# Editing a nanobody against the ParE toxin

The target is the ParE toxin of an archaeal type II toxin-antitoxin system, parDE.

Target sequence: MTYKAFFTPTFEKQLKQAKKKDKTLSDRLKKSIKKVCENHEAGKPLKHDLKGTRRIHLNPFVLVYSIEGETVAFHYYEHHDKAY

Starting nanobody, numbered sequentially along the chain: QVQLVESGGGSVQAGGSLRLSCAASGKTSSINTMGWFRQAPGKEREGVAALYVSVDFPYYADSVKGRFTVSLDNAKNTVYLQMNSLKPEDTALYYCAATLSRSFLWLDVNGDYYWGQGTQVTVSA

A model of the two together, with the target as the first chain:
């Protein structure tokens, strides 16, 4: 089942920057977005938020998204080490 | 509110290339996604390629991946479909489509689109 996608303003800005500066990351982000929209359960729930908030690993980054009905909202990606 | 005009269709031998254009007019600043669909005789319309305009983020049907490229010229409000390594099965009427929706579904034929009139692409063996 394919879900609708929504990109937050933060994520749009990140996508524009990745496309300009790192084609490999840009391509990996595109693949992960497609994968999540085809199967939103591919990512893991965040520890402190079980209401459809999930992350998928794009080493060294994680891509954070949430599920709202039949829509996947993509919030941002960040380096997995920043959580400290 | 949005009008789409396709051009660039024609006849070509297998292995050849064509470039389709779709010029948008009207409320073009509100367009969120533009893309290309195609319909062969006796078949259902299917998605070919789409572009999330604000970030220039393309998506392709598996059948055209690596052969077709969608791109945007913001100055001309024109989206292009570069079709390389064409095959007889690419023969179809190609439609440009645009949506203003902030939520989008990849290559969904049932989406809420403005449609162009179509341009014929014929690929002979």
């Amino acid at each position: 089942m394919t879900y609708k996608a929504f990109f937050t303003p933060t994520f749009e800005k990140q996508l524009k920057q990745a496309k300009k500066k790192d084609k490999t990351l840009s391509d990996r982000l595109k693949k992960s977005i497609k994968k999540v929209c085809e199967n939103h359960e591919a990512g893991k729930p965040l520890k402190h938020d079980l209401k459809g908030t999930r992350r998928i690993h794009l080493n060294p980054f994680v891509l954070v998204y949430s599920i709202e009905g039949e829509t996947v909202a993509f919030h941002y990606y960040e380096h997995h080490d920043k959580a400290y | 509110q949005v009008q789409l005009v396709e051009s660039g269709g024609g006849s070509v031998q297998a292995g050849g290339s064509l470039r389709l254009s779709c010029a948008a007019s009207g409320k073009t600043s509100s367009i969120n996604t533009m893309g290309w669909f195609r319909q062969a005789p006796g078949k259902e319309r299917e998605g070919v390629a789409a572009l999330y305009v604000s970030v220039d983020f393309p998506y392709y049907a598996d059948s055209v991946k690596g052969r077709f490229t969608v791109s945007l010229d913001n100055a001309k409000n024109t989206v292009y479909l570069q079709m390389n390594s064409l095959k007889p099965e690419d023969t179809a009427l190609y439609y440009c489509a645009a949506t203003l929706s902030r939520s989008f579904l990849w290559l969904d034929v049932n989406g809420d689109y403005y449609w162009g009139q179509g341009t014929q692409v014929t690929v002979s063996a």

All structures and outcomes here are computed rather than measured, with each effect judged by comparing predicted interfaces.

## F104->Q

The template, meaning the best design so far, is initially the starting nanobody. Its CDR3 residue F104 lies against target A5 and F7 and shares a backbone hydrogen bond with A5. What does glutamine do here?

Result: Predicted binding is reduced, and the variant has no reliable placement on the target. Glutamine offers the same backbone, so the likely cause is trading a hydrophobic ring for a polar side chain.

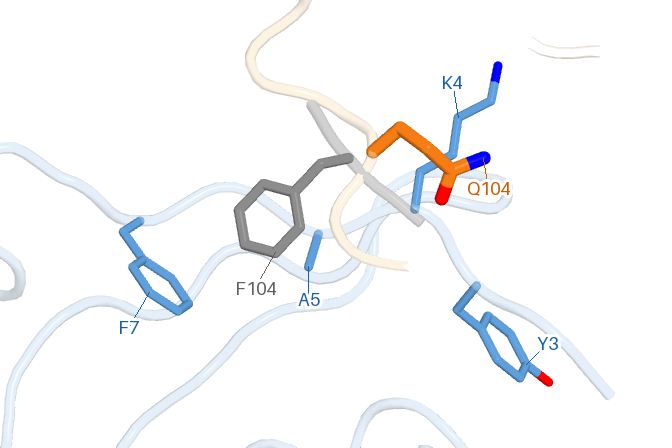
F104->Q beside target Y3, K4, A5 and F7, with the old side chain gray, the new one orange and target residues blue. Only one of the repeated predictions is pictured each time, with dashes for its possible hydrogen bonds; some don't hold up in repeat predictions, and the text doesn't count them.

## S54->T, Y59->R and R102->N

In CDR2, S54 hydrogen-bonds to target E12 and Y59 rests against target K34. In CDR3, R102 touches target F6, bonds to the F7 backbone and forms a salt bridge with E12. How does replacing all three fare?

Result: The modelled interaction gets weaker, with no dependable pose. Losing the salt bridge or placing arginine near the positive K34 could each contribute.

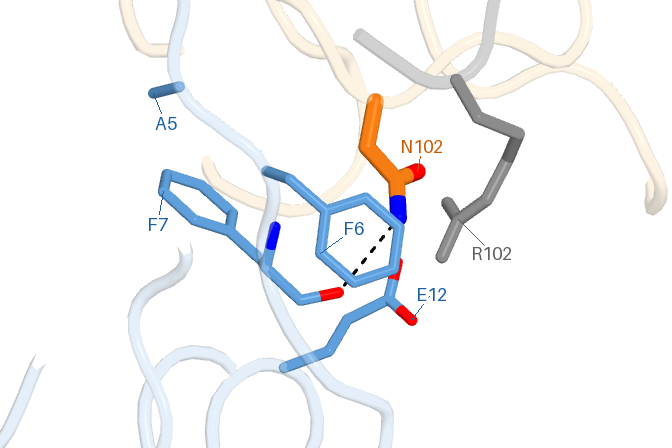
R102->N with target A5, F6, F7 and E12.

## Y52->S

Y52 in CDR2 contacts target F7 and E12, hydrogen-bonding to the latter. What happens with the much smaller serine?

Result: This edit is predicted to impair binding and leaves the pose uncertain. Serine keeps a hydroxyl but is probably too short to reach F7.

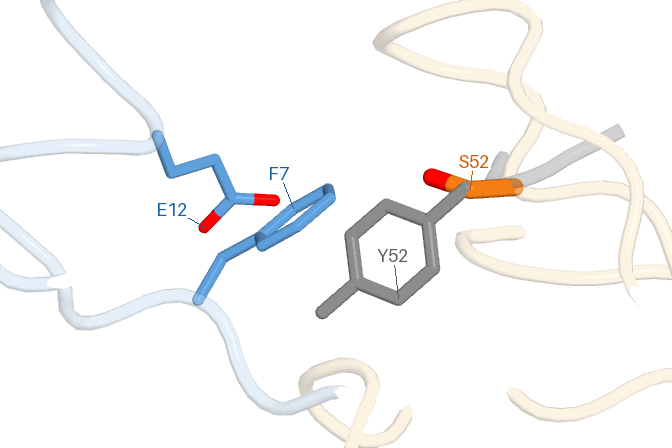
Y52->S with target F7 and E12.

## P58->I and S103->V

P58 in CDR2 grazes target K30, while S103 in CDR3 sits against target K4. What do branched hydrophobic residues do at these positions?

Result: The modelled interface improves, and this variant becomes the template. V103 still meets K4, while I58 makes no consistent contact. Valine may suit the lysine's hydrocarbon stem, or removing proline may free the CDR2 backbone.

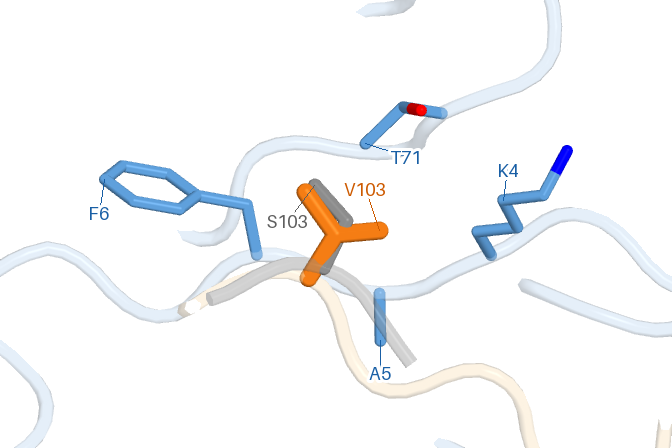
S103->V with target K4, A5, F6 and T71.

## Y59->F and F104->Y

Binder Y59 leans on target K34, and F104 holds target A5 through packing and a backbone bond. What if the first ring loses a hydroxyl and the second gains one?

Result: The pair is predicted to diminish binding. F59 stays against K34, and Y104 keeps the backbone bond, touches target F7 and hydrogen-bonds to target E12. However, binder Y52 and S54 lose their bonds to E12, and Y52 leaves F7. The new hydroxyl may compete with CDR2 for the glutamate.

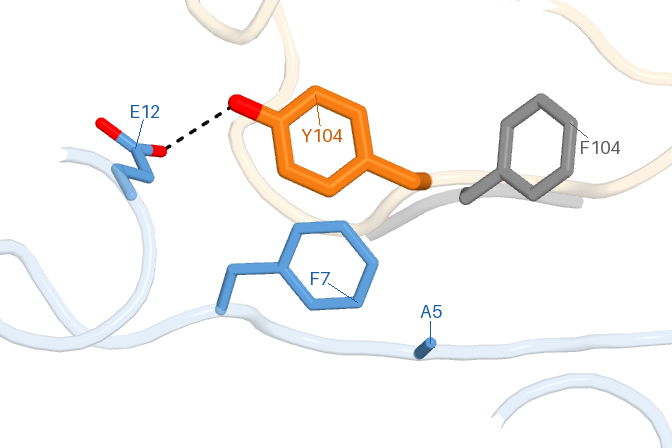
F104->Y with target A5, F7 and E12.

## F57->Q

F57 in CDR2 nestles among target F7, K30 and I33. How does a polar amide fare in its place?

Result: Predicted binding is sharply reduced, and no convincing pose emerges. This largely nonpolar patch probably needs a hydrophobic partner, since burying an unpaired amide is costly.

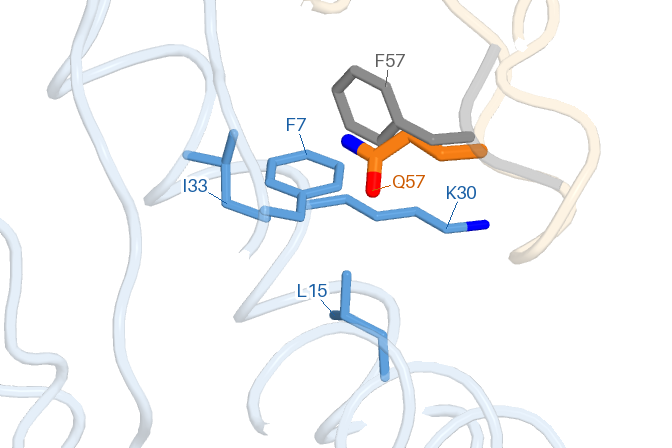
F57->Q with target F7, L15, K30 and I33.

## Y52->Q and Y59->F

Binder Y52 touches target F7 and bonds to E12, while Y59 lies along target K34. What follows from replacing both tyrosines?

Result: The modelled interface deteriorates. Q52 only brushes E12, F59 only brushes K34, and binder W106 loses its K34 contact. Looser packing is a plausible cause, though neither edit can be singled out.

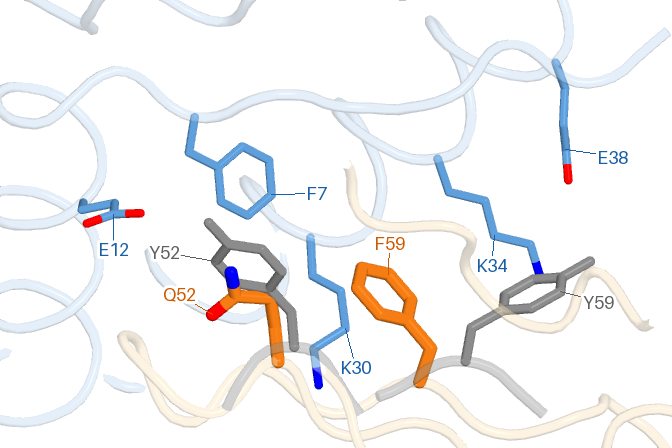
Y52->Q and Y59->F with target F7, E12, K30, K34 and E38.

## V55->N, F57->L and F104->L

V55 in CDR2 contacts E12, L15 and K16 on a target helix. Binder F57 meets target F7, K30 and I33, and F104 pairs with target A5. What do an asparagine and two leucines bring?

Result: The modelled interaction gets much weaker, and the variant cannot be placed reliably. Polar asparagine beside L15 may be unfavorable, but two rings also disappear, so the cause is unresolved.

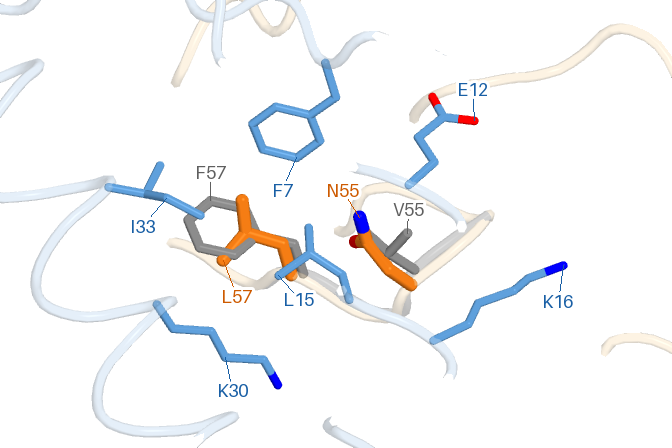
V55->N and F57->L with target F7, E12, L15, K16, K30 and I33.

## F57->L and W106->F

Binder F57 covers target F7, K30 and I33. W106 in CDR3 touches target T2, I33, K34 and C37 and bonds to the Y3 backbone. What if both shrink but stay hydrophobic?

Result: The edits are predicted to boost binding, and both enter the template. L57 retains F7 and K30, and F106 lies against target T2, K4, A5 and C37. Binder I58 gains a backbone hydrogen bond to K34, and Y59 bonds to target E38. The smaller side chains may let both loops settle into a better fit.

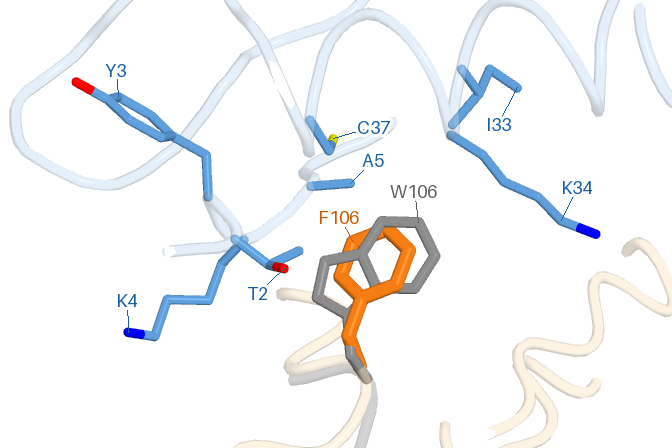
W106->F with target T2, Y3, K4, A5, I33, K34 and C37.

## Y52->K, D56->Y and R102->I

Binder Y52 and R102 now touch target F7 and F6, respectively. D56 in CDR2 has a salt bridge to target K19 and a backbone bond to K30. How does rearranging the charges play out?

Result: Predicted binding is greatly reduced, with no trustworthy pose. Removing the acid that pairs with K19 and putting a charge beside F7 are both possible causes.

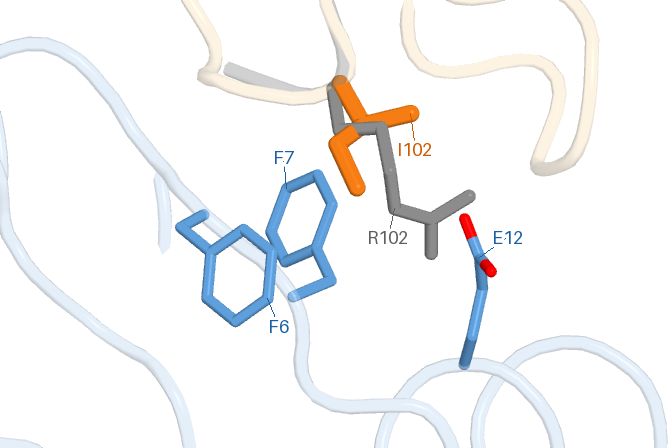
R102->I with target F6, F7 and E12, the variant overlaid on the template's pose.

## T33->Q

Binder T33, in CDR1, has no lasting contact with the target. Does glutamine make a difference?

Result: Predicted binding is improved, and Q33 joins the template. It makes no lasting contact either, although binder V103 now reaches target F6. The effect may be indirect, as the contacts do not clearly explain it.

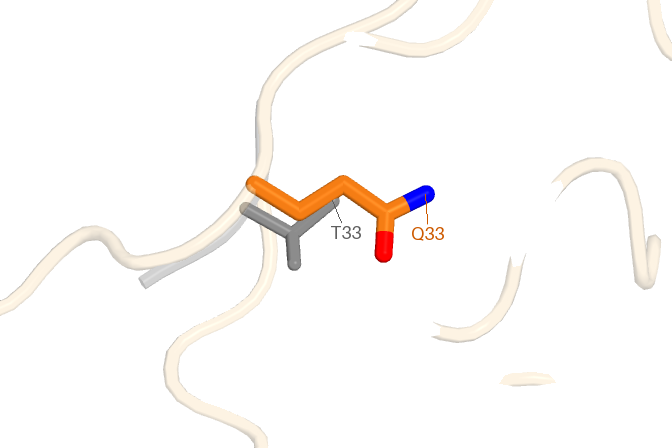
T33->Q, with no target residue near enough to show.

## Y52->Q, T99->S and L105->V

Binder Y52 rests on target F7. In CDR3, L105 touches target K4, while T99 has no regular target partner. What do three smaller residues do?

Result: Predicted binding is essentially unchanged, so the template stays. Q52 keeps F7 and V105 keeps K4. Binder V55 gains target F7 and E12, and R102 replaces V103 against target F6, but binder D108 loses its salt bridge to K4. These shifts may cancel out.

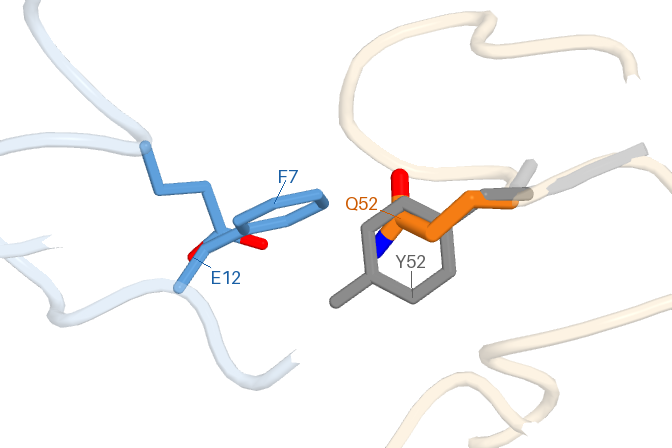
Y52->Q with target F7 and E12.

## Y52->Q, R102->K and L105->V

Binder Y52 and L105 contact target F7 and K4, and R102 skims target F6. What if lysine at 102 accompanies the edits at 52 and 105?

Result: The modelled interaction holds about steady, and the edits are not kept. Q52 and V105 preserve their contacts, and K102 grazes target A5 and F6. Binder V55 again gains target F7 and E12, perhaps offsetting the loss of the D108 salt bridge and of V103's contact with F6.

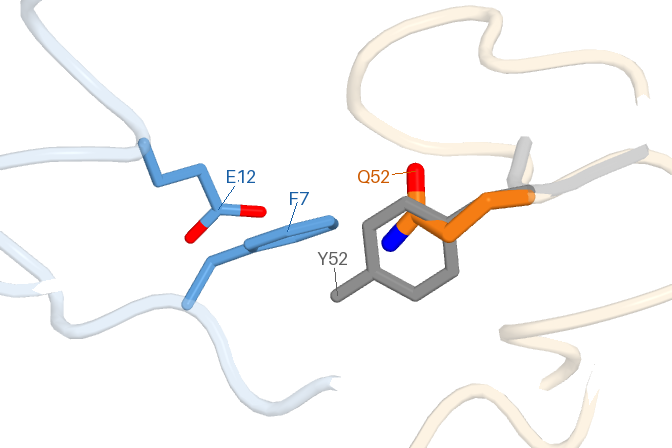
Y52->Q beside target F7 and E12.

## V103->I

Binder V103 lies against K4 and F6 on a target strand. What does one more carbon do?

Result: Predicted binding is about the same, and valine remains. Isoleucine touches the same residues, suggesting that the extra bulk fits but adds little.

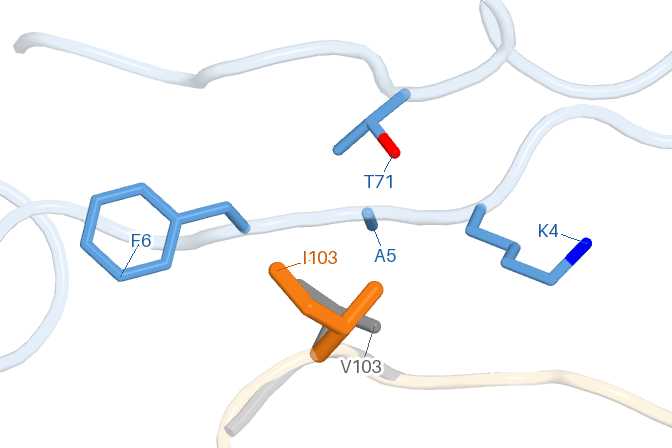
V103->I with target K4, A5, F6 and T71.

## Y52->Q, L100->T and L105->V

L100 in CDR3 has no persistent target contact, whereas Y52 and L105 meet target F7 and K4. How does this combination fare?

Result: The modelled interface is about as good as before, and the template stands. Q52 and V105 keep those partners, and T100 finds none. Binder V55, R102 and F104 gain packing against target F7, F6 and A5, respectively, which may balance the lost salt bridge from D108 to K4.

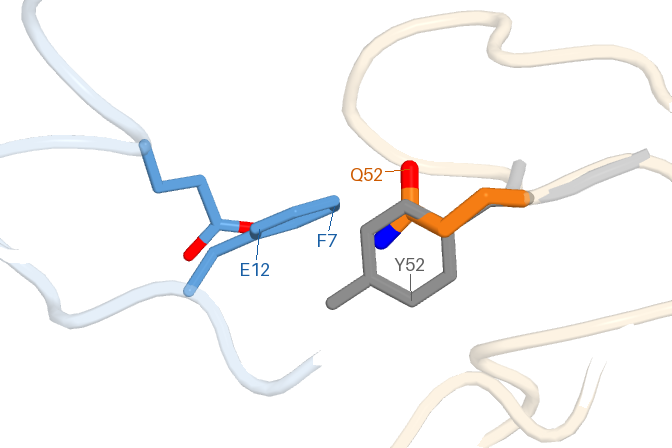
Y52->Q near target F7 and E12.

## Y52->R, I58->T and V103->L

Binder Y52 touches target F7, the I58 backbone bonds to target K34, and V103 contacts target K4 and F6. What comes of editing them together?

Result: The modelled interface deteriorates badly, leaving no clear pose. Arginine may be poorly suited to F7, and leucine lacks the beta branching that favors an extended backbone, but neither explanation is tested alone.

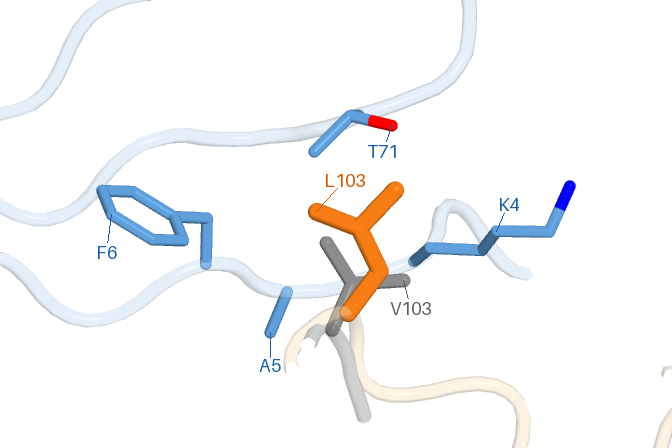
V103->L with target K4, A5, F6 and T71, the variant overlaid on the template's pose.

## V103->S and F106->G

Binder V103 meets target K4 and F6, while F106 spans target T2 through A5 and C37. What happens with serine and glycine?

Result: This variant is predicted to diminish binding severely, and its placement is uncertain. Serine at 103 is compatible with a pose in the starting design, so losing the ring at 106 is plausibly the larger cost.

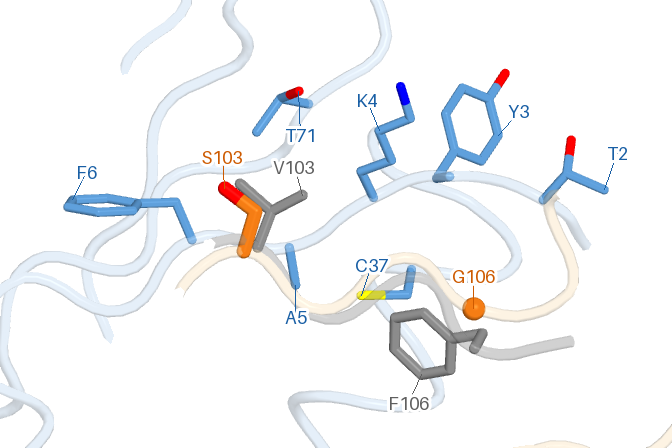
F106->G and V103->S with target T2, Y3, K4, A5, F6, C37 and T71.

## Y52->H, I58->L and F104->G

Binder Y52 contacts target F7, while I58 and F104 bond through their backbones to target K34 and A5. Do the side chains matter here?

Result: The modelled interaction becomes far weaker, without a reliable pose. Flexible glycine may loosen the backbone pairing with A5, although the other edits could contribute.

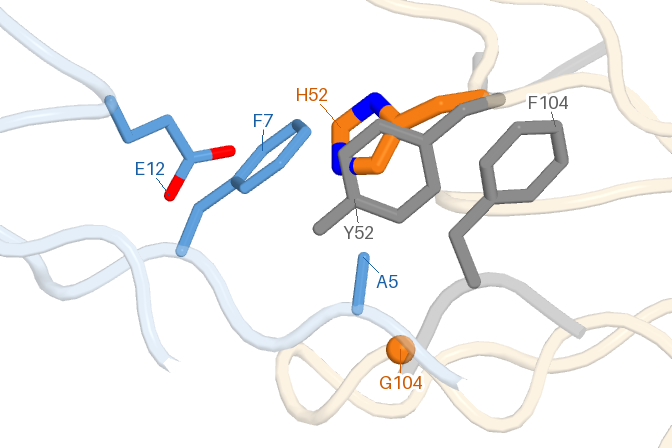
F104->G and Y52->H with target A5, F7 and E12.

## Y59->H, T99->S and R102->K

Binder Y59 lies against target K34 and E38, hydrogen-bonding to E38. T99 has no stable target contact, and R102 just reaches target F6. What do these fairly conservative edits do?

Result: Together they are predicted to improve binding, and all are kept. H59 touches target M1, and binder F106 trades target T2 for M1. S99 still lacks a partner, and K102 brushes target A5 and F6. The edits at 99 and 102 each appear in neutral variants, which hints at a role for H59 without isolating it.

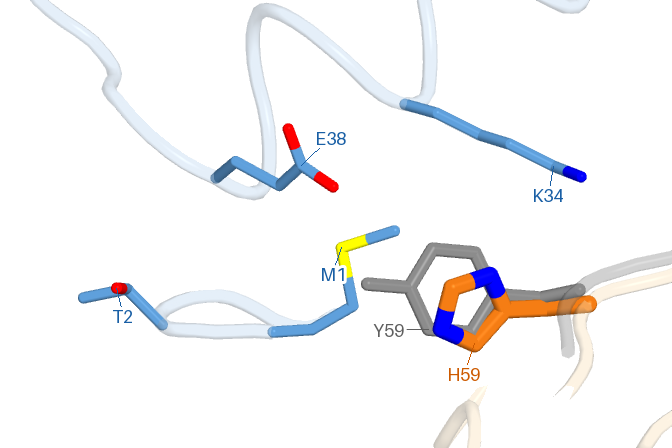
Y59->H with target M1, T2, K34 and E38.

## The final design

The best design carries T33->Q, F57->L, P58->I, Y59->H, T99->S, R102->K, S103->V and W106->F. Its predicted binding is greatly improved over the start, and its interface is modelled with confidence.

Final sequence: QVQLVESGGGSVQAGGSLRLSCAASGKTSSINQMGWFRQAPGKEREGVAALYVSVDLIHYADSVKGRFTVSLDNAKNTVYLQMNSLKPEDTALYYCAASLSKVFLFLDVNGDYYWGQGTQVTVSA

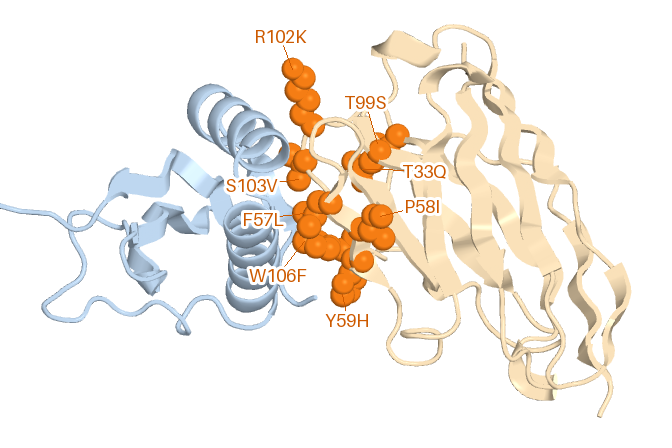
The final complex, with the target pale blue, the binder pale orange and side chains that differ from the start as orange spheres.

## What this target wants from a binder

The predictions favor a hydrophobic CDR3 along the target strand from K4 to F7. That means valine or isoleucine at 103, phenylalanine at 104 with its backbone paired to target A5, an aliphatic residue at 105 and phenylalanine at 106 reaching target C37. Binder D108 adds a salt bridge to K4, though some variants lose it at no net predicted cost.

In CDR2, they favor a hydrophobic residue at 57 against target F7 and K30, and an uncharged side chain at 52 long enough to reach F7. Tyrosine serves there, as does glutamine in some combinations. Binder S54 bonds to target E12, V55 covers target L15 and H59 meets target M1, while the loop's backbone bonds to target K30 and K34. In CDR1, glutamine at 33 is favored despite lacking steady contact.

The clearest things to avoid, each predicted from a single edit, are glutamine at 57 or 104 and serine at 52. A positive charge at 52, tyrosine at 104 and glycine at 104 or 106 also look unfavorable, though that evidence comes only from combined edits.